The target was DNA-directed RNA polymerase subunit Rpo11: MELKVLEKGKDFIKIEVKGESISFINLIKEELWNDENVSEAAWIKEHPYMAEPKLFVKMKGKAKPEVAIERAIKRISVKLKELEGEFKRALKD

The starting design was a minibinder of 67 residues: NALAEIIATSRSARNDVIRLKAERELSGGEMAEQISKQEESYNEVREILSGLEELLKFIQAGAAHHQ

The two are predicted to dock like this:
């Protein structure tokens, strides 16, 4: 995975996410919409074959878009780590 | 919702293995196939977690430099 900030303003950020699927980015985008401080969350791919997918996040209030992304990642990670624990128990049996 | 779908699919695969073990009527081939499906779901979850960790570190490093 290669990551680059393409654009950043007072209330938004756009990140290029090279080497990951749109499905991965969509997971984060959907969780960002659960944050009441987020006004816009989108994945962007300008060309279906040639462009790298990008994550765009815009905030309503004073919170930085980086904080919203961090919180979304942590919420997803908690649920998936719980699920990983369920798998580990099942595999031992 | 994409996260809910991943969780539901993964739990369904786990529950299928548990149910089939409890029934004790499986051929070895049927049990192996269900275990393989469960392992595929597990590997997908681990790959997602790895990608989330990389993105989190990138965001945290950018926040430290940003003022």
């Amino acid at each position: 995975m290669e990551l680059k900030v393409l654009e950043k303003g007072k209330d938004f950020i756009k990140i290029e996410v090279k080497g990951e699927s749109i499905s991965f980015i969509n997971l984060i985008k959907e969780e960002l919409w659960n944050d009441e401080n987020v006004s816009e969350a989108a994945w962007i791919k300008e060309h279906p074959y040639m462009a790298e997918p990008k994550l765009f996040v815009k905030m309503k209030g004073k919170a930085k878009p980086e904080v919203a992304i961090e919180r979304a990642i942590k919420r997803i990670s908690v649920k998936l780590k719980e699920l990983e624990g369920e798998f580990k128990r099942a595999l031992k049996d | 919702n994409a996260l809910a779908e991943i969780i539901a699919t993964s739990r369904s695969a786990r529950n299928d293995v548990i149910r089939l073990k409890a029934e004790r009527e499986l051929s070895g081939g049927e049990m192996a196939e269900q275990i393989s499906k469960q392992e595929e779901s597990y590997n997908e979850v681990r790959e997602i977690l790895s990608g989330l960790e990389e993105l989190l570190k990138f965001i945290q490093a950018g926040a430290a430099h940003h003022q």

The site was largely helical, with a hydrophobic band formed by target F24, L27, I28, I73, I76, L80, L83 and F87, bordered by charged residues and adjoining a patch of strands. The binder's first helix ran from target E30 toward A90, and its second ran back along the band to the strands. All structures were computer models, and effects on binding were predicted from them rather than measured.

## Design 1: E39I

E39I improved predicted binding over the start and gave a new lead. Neither glutamate nor isoleucine at this second-helix position made a steady target contact, so local contacts did not explain the gain. The binder shifted, however: its A2 and L3 left target E30, L27 and I76, while its I6 and T9 met target S77 and K81, and its S12 hydrogen-bonded to target E84.

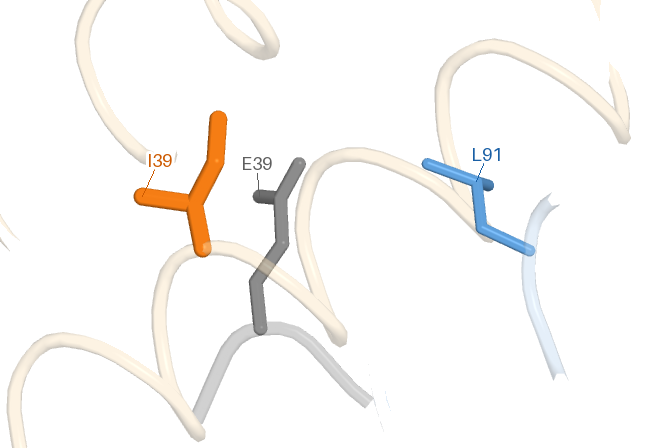
E39I, with the old side chain in gray, the new one in orange and target L91 in blue. Throughout, dashed lines are the polar contacts of just the one model drawn; only those that persist from model to model count as bonds in the text.

## Design 2: Y42D/L56Q

Y42D/L56Q was predicted to bind worse than the current lead. Binder Y42 had lain against target E84 and F87, and aspartate kept only F87. Farther along the second helix, glutamine kept target I73 but lost E70, and the pose shifted. Both substitutions traded nonpolar surface for polar groups, a plausible cost that could not be divided between them.

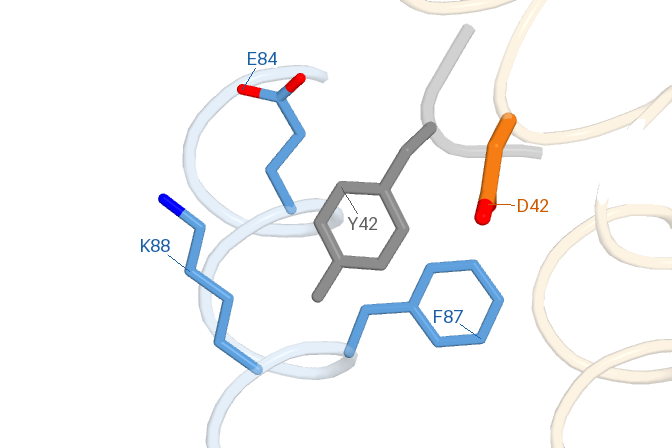
Y42D with target E84, F87 and K88.

## Design 3: Y42F

Predicted binding was weaker with Y42F. The ring still met target E84 and F87, but the first helix exchanged its recently gained contacts for its original ones. Only a hydroxyl had been removed, which suggested that tyrosine's polar tip mattered beside this partly charged surface.

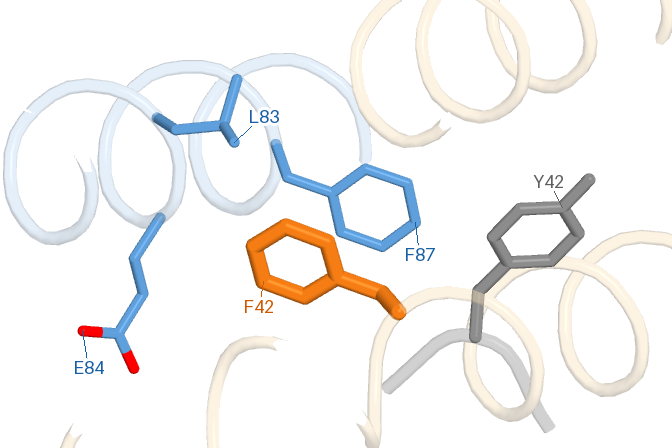
Y42F with target L83, E84 and F87, the old binder laid onto the new pose.

## Design 4: I48V

I48V left predicted binding about the same and was not kept. The smaller side chain, midway along the second helix, held target L80 and exchanged L27 for F24. This hydrophobic patch apparently accommodated either branched residue.

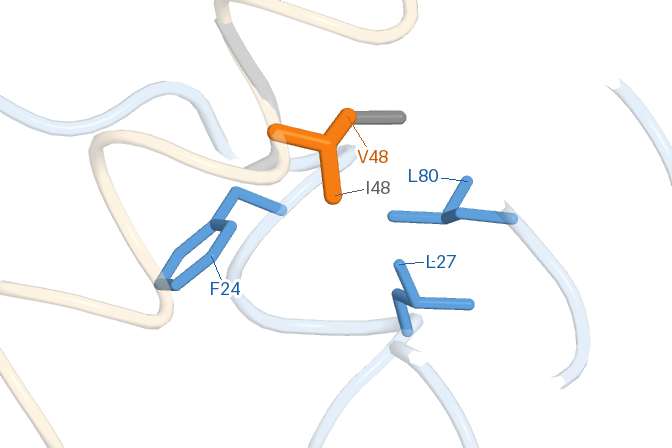
I48V with target F24, L27 and L80.

## Design 5: A13L/Y42I

With A13L/Y42I, predicted binding was greatly reduced. In the current lead, the backbone of binder A13 hydrogen-bonded to target E84, and binder Y42 covered target E84 and F87. The variant could not be placed reliably, so crowding by leucine and loss of the aromatic ring both remained possible causes.

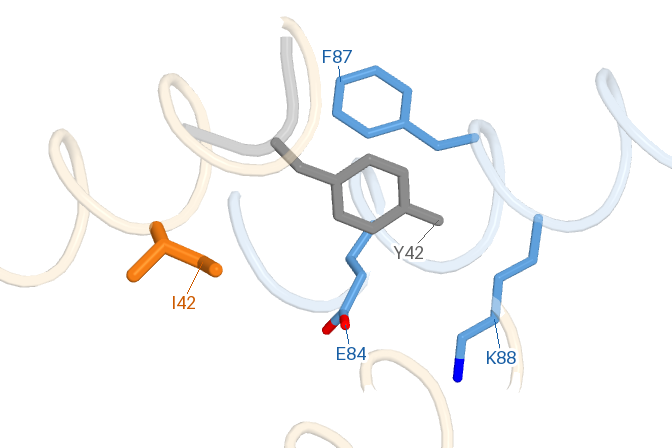
Y42I with target E84, F87 and K88, the variant laid onto the earlier pose.

## Design 6: I6W

I6W was predicted to bind far worse. Isoleucine had rested on target S77, whereas tryptophan met L80 in a shifted pose. Binder T9 lost target K81, and binder S12 and A13 lost their hydrogen bonds to target E84. The bulky indole probably did not fit the first helix's existing seat.

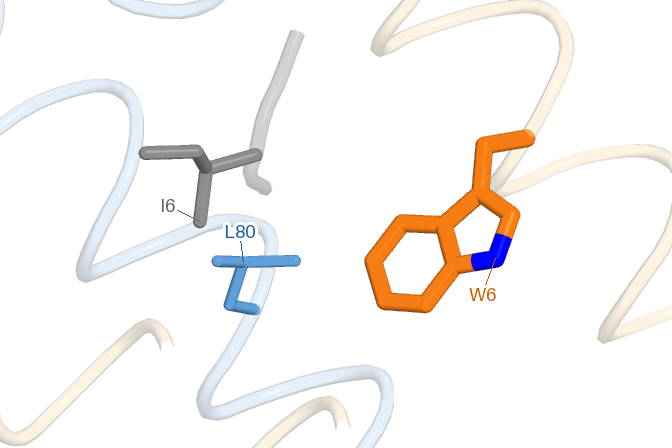
I6W with target L80, the old binder superimposed on the new pose.

## Design 7: V45L/L55Y

V45L/L55Y weakened predicted binding. As the pose shifted, binder position 45 kept target L80 and traded F87 for F24. Binder L55 had nestled among target L3, I28, I69 and I73, of which tyrosine retained only L3. A long, polar-tipped ring may have suited that aliphatic cluster poorly, although neither substitution was tested alone.

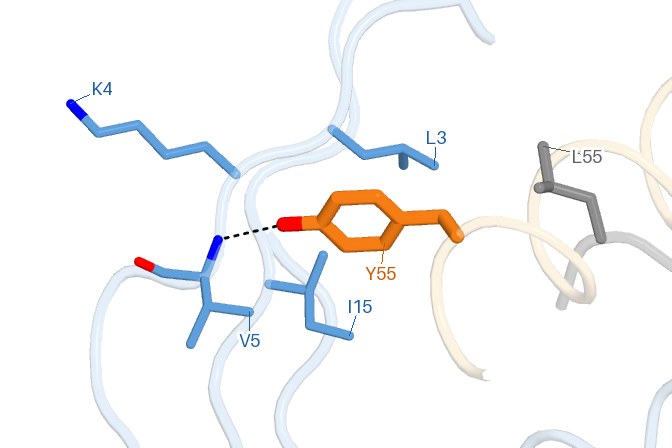
L55Y with target L3, K4, V5 and I15, the old binder laid onto the new pose.

## Design 8: Y42I/F58E

Predicted binding fell sharply with Y42I/F58E. The pair removed rings from widely separated parts of the second helix, one against target E84 and F87, the other across target strand residues L3, K4, V5 and I15. No dependable model of the complex emerged to show which loss mattered.

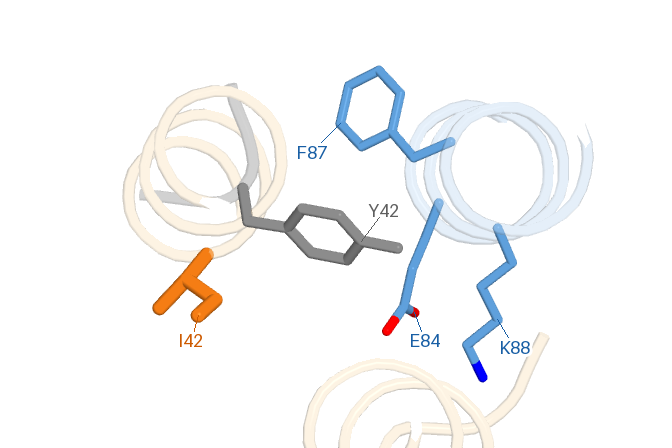
Y42I with target E84, F87 and K88, the variant superimposed on the earlier pose.

## Design 9: A2D/S10M

A2D/S10M was predicted to bind better and joined E39I in the current lead. Binder A2 had touched target K74; aspartate instead hydrogen-bonded to target N26 and made a backbone hydrogen bond with target E30, despite their like charges. Binder S10 had lacked a steady partner, whereas methionine reached target L83 and F87.

The pose shifted, bringing binder L3 onto target I76 and L80, and binder I6 onto target L27. A polar anchor and a flexible hydrophobic side chain plausibly secured the first helix, but their contributions were not separated.

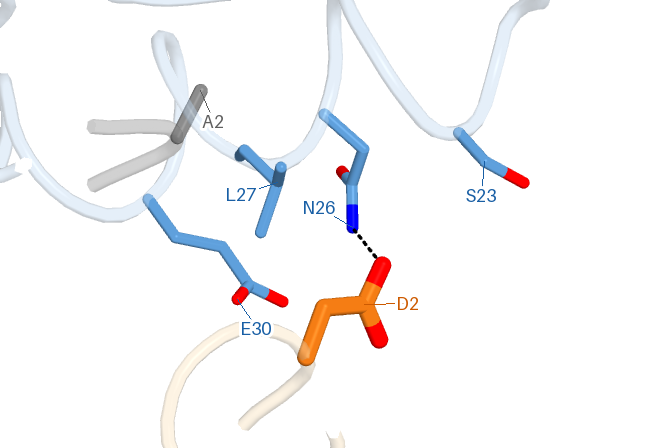
A2D with target S23, N26, L27 and E30, the old binder laid onto the new pose.

## Design 10: L55E

L55E made predicted binding far weaker. Leucine had sat against target L3 and I73, and the variant had no reliable placement. The likely reason was the cost of burying a carboxylate among hydrocarbon side chains that could not replace its bonds to water.

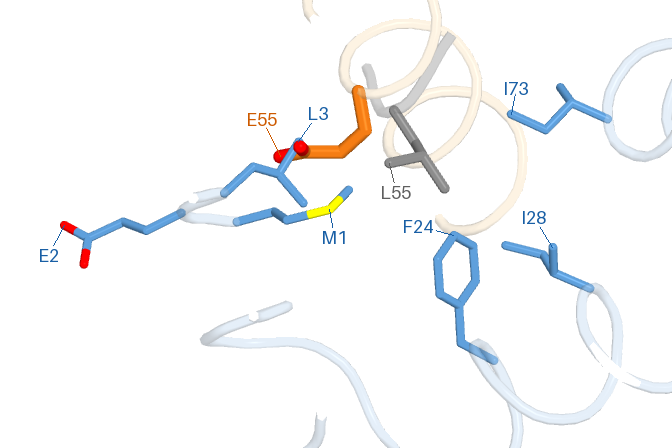
L55E with target L3, F24, I28, I73 and neighbors, the variant laid onto the earlier pose.

## Design 11: Q38R/G62A

Predicted binding was stronger with Q38R/G62A, and both substitutions entered the current lead. Arginine, like glutamine before it, only grazed target F87. Alanine brushed target E66 where glycine had made no steady contact, and binder I59 gained target E70. These small changes explained little, though alanine may have steadied the end of the second helix, since it favors helices more than glycine does.

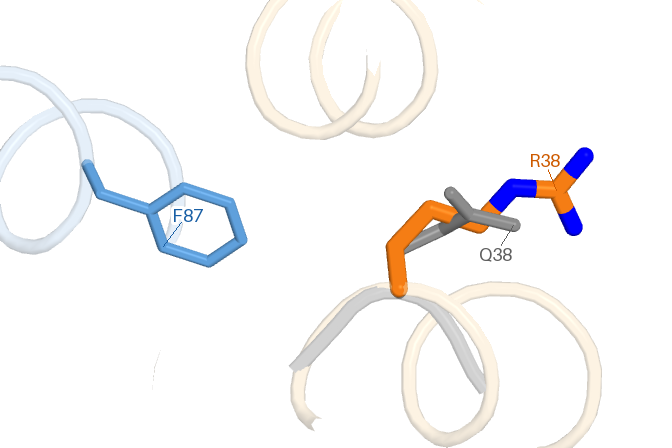
Q38R with target F87.

## Design 12: N1T

N1T made no appreciable difference to predicted binding and was not retained. Both residues merely skimmed target E30 from the binder's N-terminus, where there was apparently little to gain or lose.

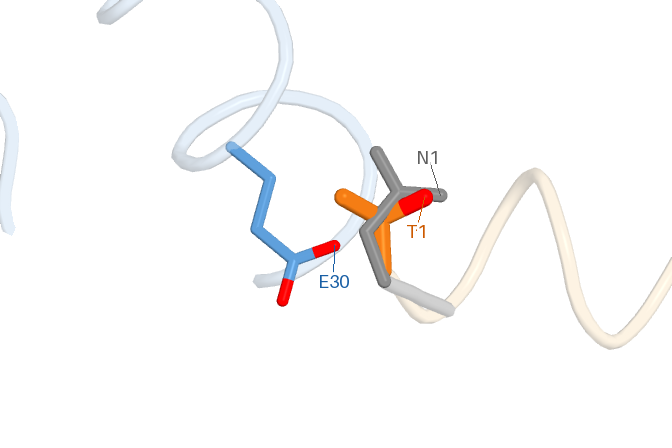
N1T with target E30.

## Design 13: R14V

Predicted binding was essentially unchanged by R14V, so the current lead stood. Valine preserved arginine's packing from the first helix against target E86 and F87, suggesting that the charge was dispensable. Nearby, binder R38 and I39 gained target F87, while binder I18 and K21 lost contacts with target A90, and binder I39 left target L91.

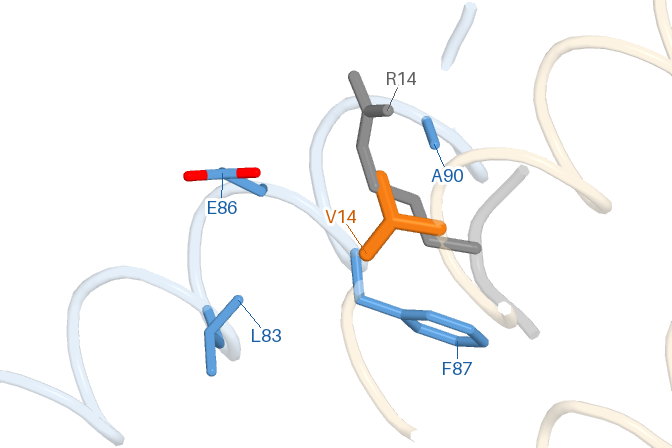
R14V with target L83, E86, F87 and A90.

## Design 14: G51E/Q67H

G51E/Q67H was predicted to bind about as well as the current lead and was set aside. Glutamate pressed against target M1, E20 and F24, which glycine had scarcely reached, but repulsion from E20 may have offset the added packing. At the binder's C-terminus, histidine gave up only a glancing contact with target K64.

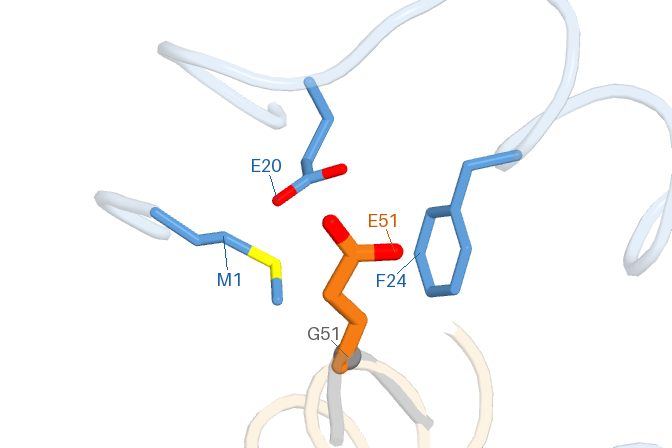
G51E with target M1, E20 and F24.

## Design 15: A13L/F58E

A13L/F58E left predicted binding roughly level and was not adopted. Leucine firmed up alanine's marginal contact with target F87, while glutamate kept target L3 but lost K4, V5 and I15. Elsewhere, binder Y42 gained a hydrogen bond to target E84, and binder R11 lost its salt bridge to target E86. Gains and losses may have balanced.

Each substitution had earlier fared badly alongside Y42I. This cast suspicion on Y42I, although the lead and its pose had since changed.

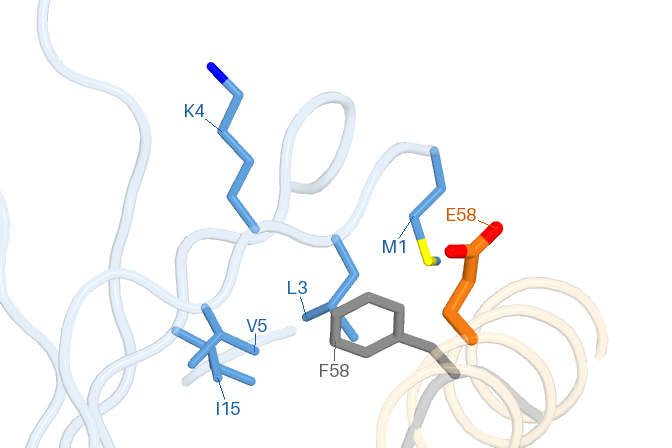
F58E with target M1, L3, K4, V5 and I15.

## Design 16: L56N

With L56N, predicted binding stayed about the same, and the lead kept leucine. Asparagine still met target I73, but both it and binder I59 lost target E70. Tolerance of an amide here hinted that Y42D had been the costlier part of Y42D/L56Q.

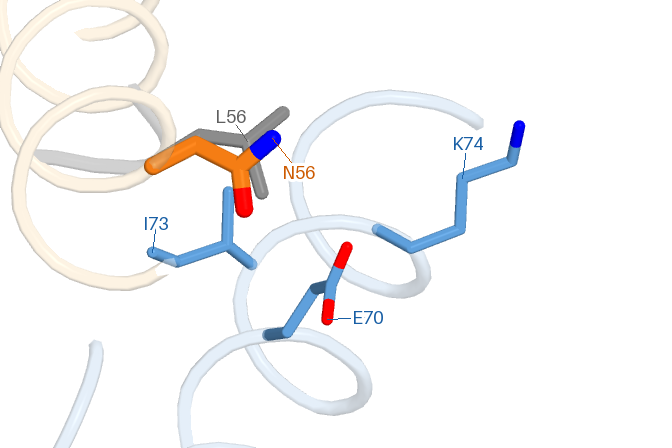
L56N with target E70, I73 and K74.

## Design 17: L3Y/K21H

L3Y/K21H was predicted to bind much worse. Tyrosine kept target I76 but exchanged L80 for L27, while binder D2 lost its hydrogen bond to target N26 and binder I6 left target L27. At the first helix's other end, histidine preserved most of lysine's contacts around target A90, L91 and D93. Disruption by the larger tyrosine seemed the likelier cause, though it was not isolated.

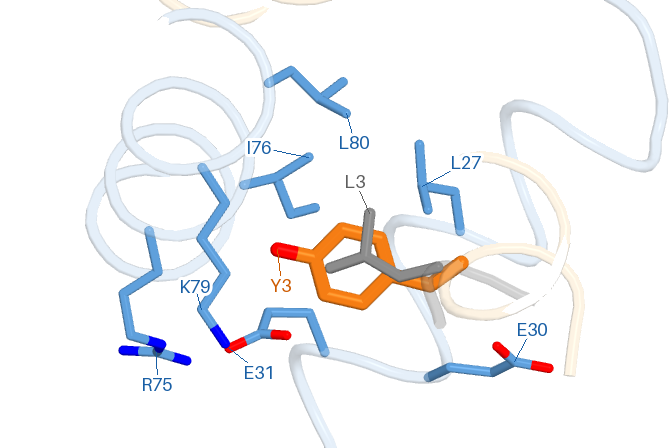
L3Y with target L27, E30, I76, L80 and neighbors.

## Design 18: V45Y

V45Y reduced predicted binding. Valine had rested on target L80, but tyrosine found no steady partner. Binder L3 also lost target L80, and binder M10 lost target F87, although binder R38 and I39 gained it. The ring was probably too large for this part of the interface.

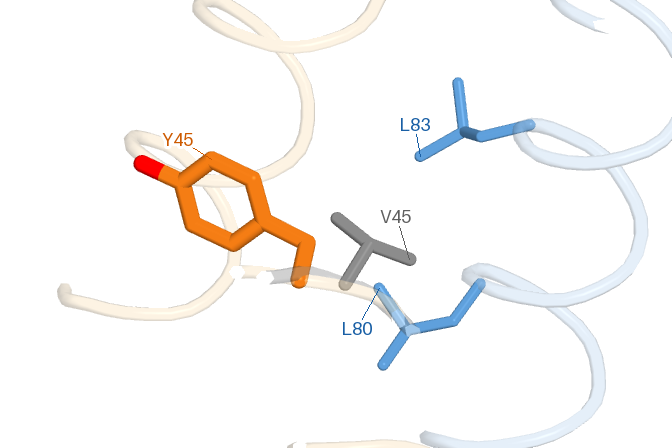
V45Y with target L80 and L83.

## Design 19: L52M/L55Y

Predicted binding was far weaker with L52M/L55Y. Binder L52 had fitted among target F24, I28, I73 and I76, with binder L55 alongside on target L3 and I73. The variant's placement was too uncertain to assign contacts. Both designs containing L55Y lost ground, consistent with a preference for leucine, but methionine may have contributed here.

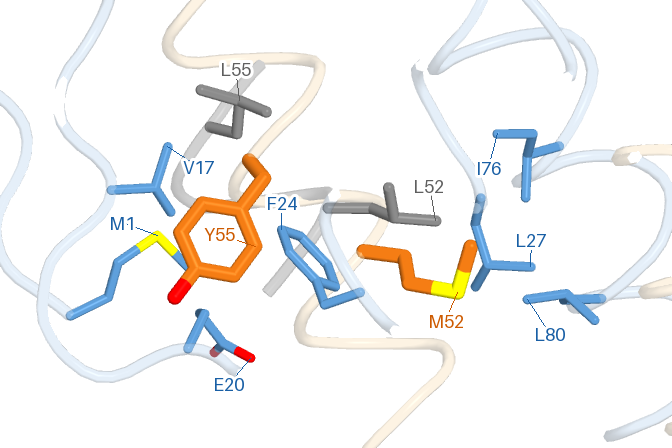
L52M/L55Y with target F24, L27, I76, L80 and neighbors, the variant laid onto the earlier pose.

## The resulting binder

The best design overall was design 11, which carried A2D/S10M/Q38R/E39I/G62A and was predicted to bind far better than the start, with a confidently modelled interface.

Its sequence was: NDLAEIIATMRSARNDVIRLKAERELSGGEMAEQISKRIESYNEVREILSGLEELLKFIQAAAAHHQ

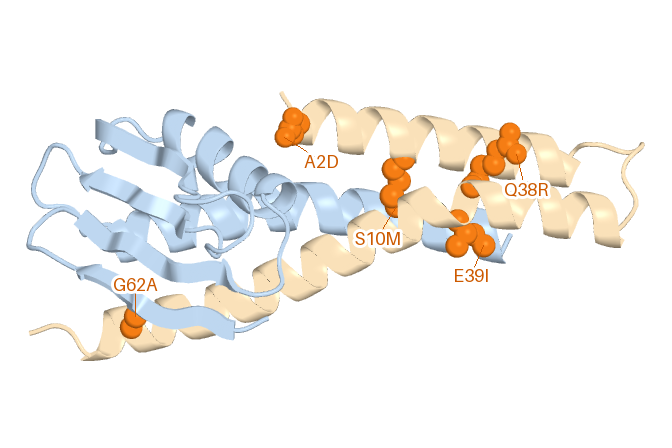
The final complex, with the target pale blue, the binder pale orange and side chains that differ from the start as orange spheres.

The predictions favored aliphatic side chains along the target's hydrophobic band. Binder V45, I48, L49, L52 and L55 supplied these from the second helix, and binder L3, I6, I7 and M10 from the first. Position 48 accepted valine as well as isoleucine, whereas position 55 did best with leucine. Beside target E84 and F87, binder position 42 favored tyrosine even over phenylalanine.

Around this core, the models favored binder D2 together with M10, pairing hydrogen bonds near target N26 and E30 with packing on target L83 and F87. They also favored binder I39 and the R38/A62 pair, for reasons the contacts left unclear. Binder positions 1, 14 and 56 tolerated the single substitutions tried, as did 51 with 67 and 13 with 58 in pairs.

The predictions argued against large aromatic residues at binder positions 6 and 45, a negative charge at 55 and replacement of Y42, and less certainly against tyrosine at 3 or 55. They favored a core of closely fitting, moderately sized hydrophobic side chains, with charges kept to the rim.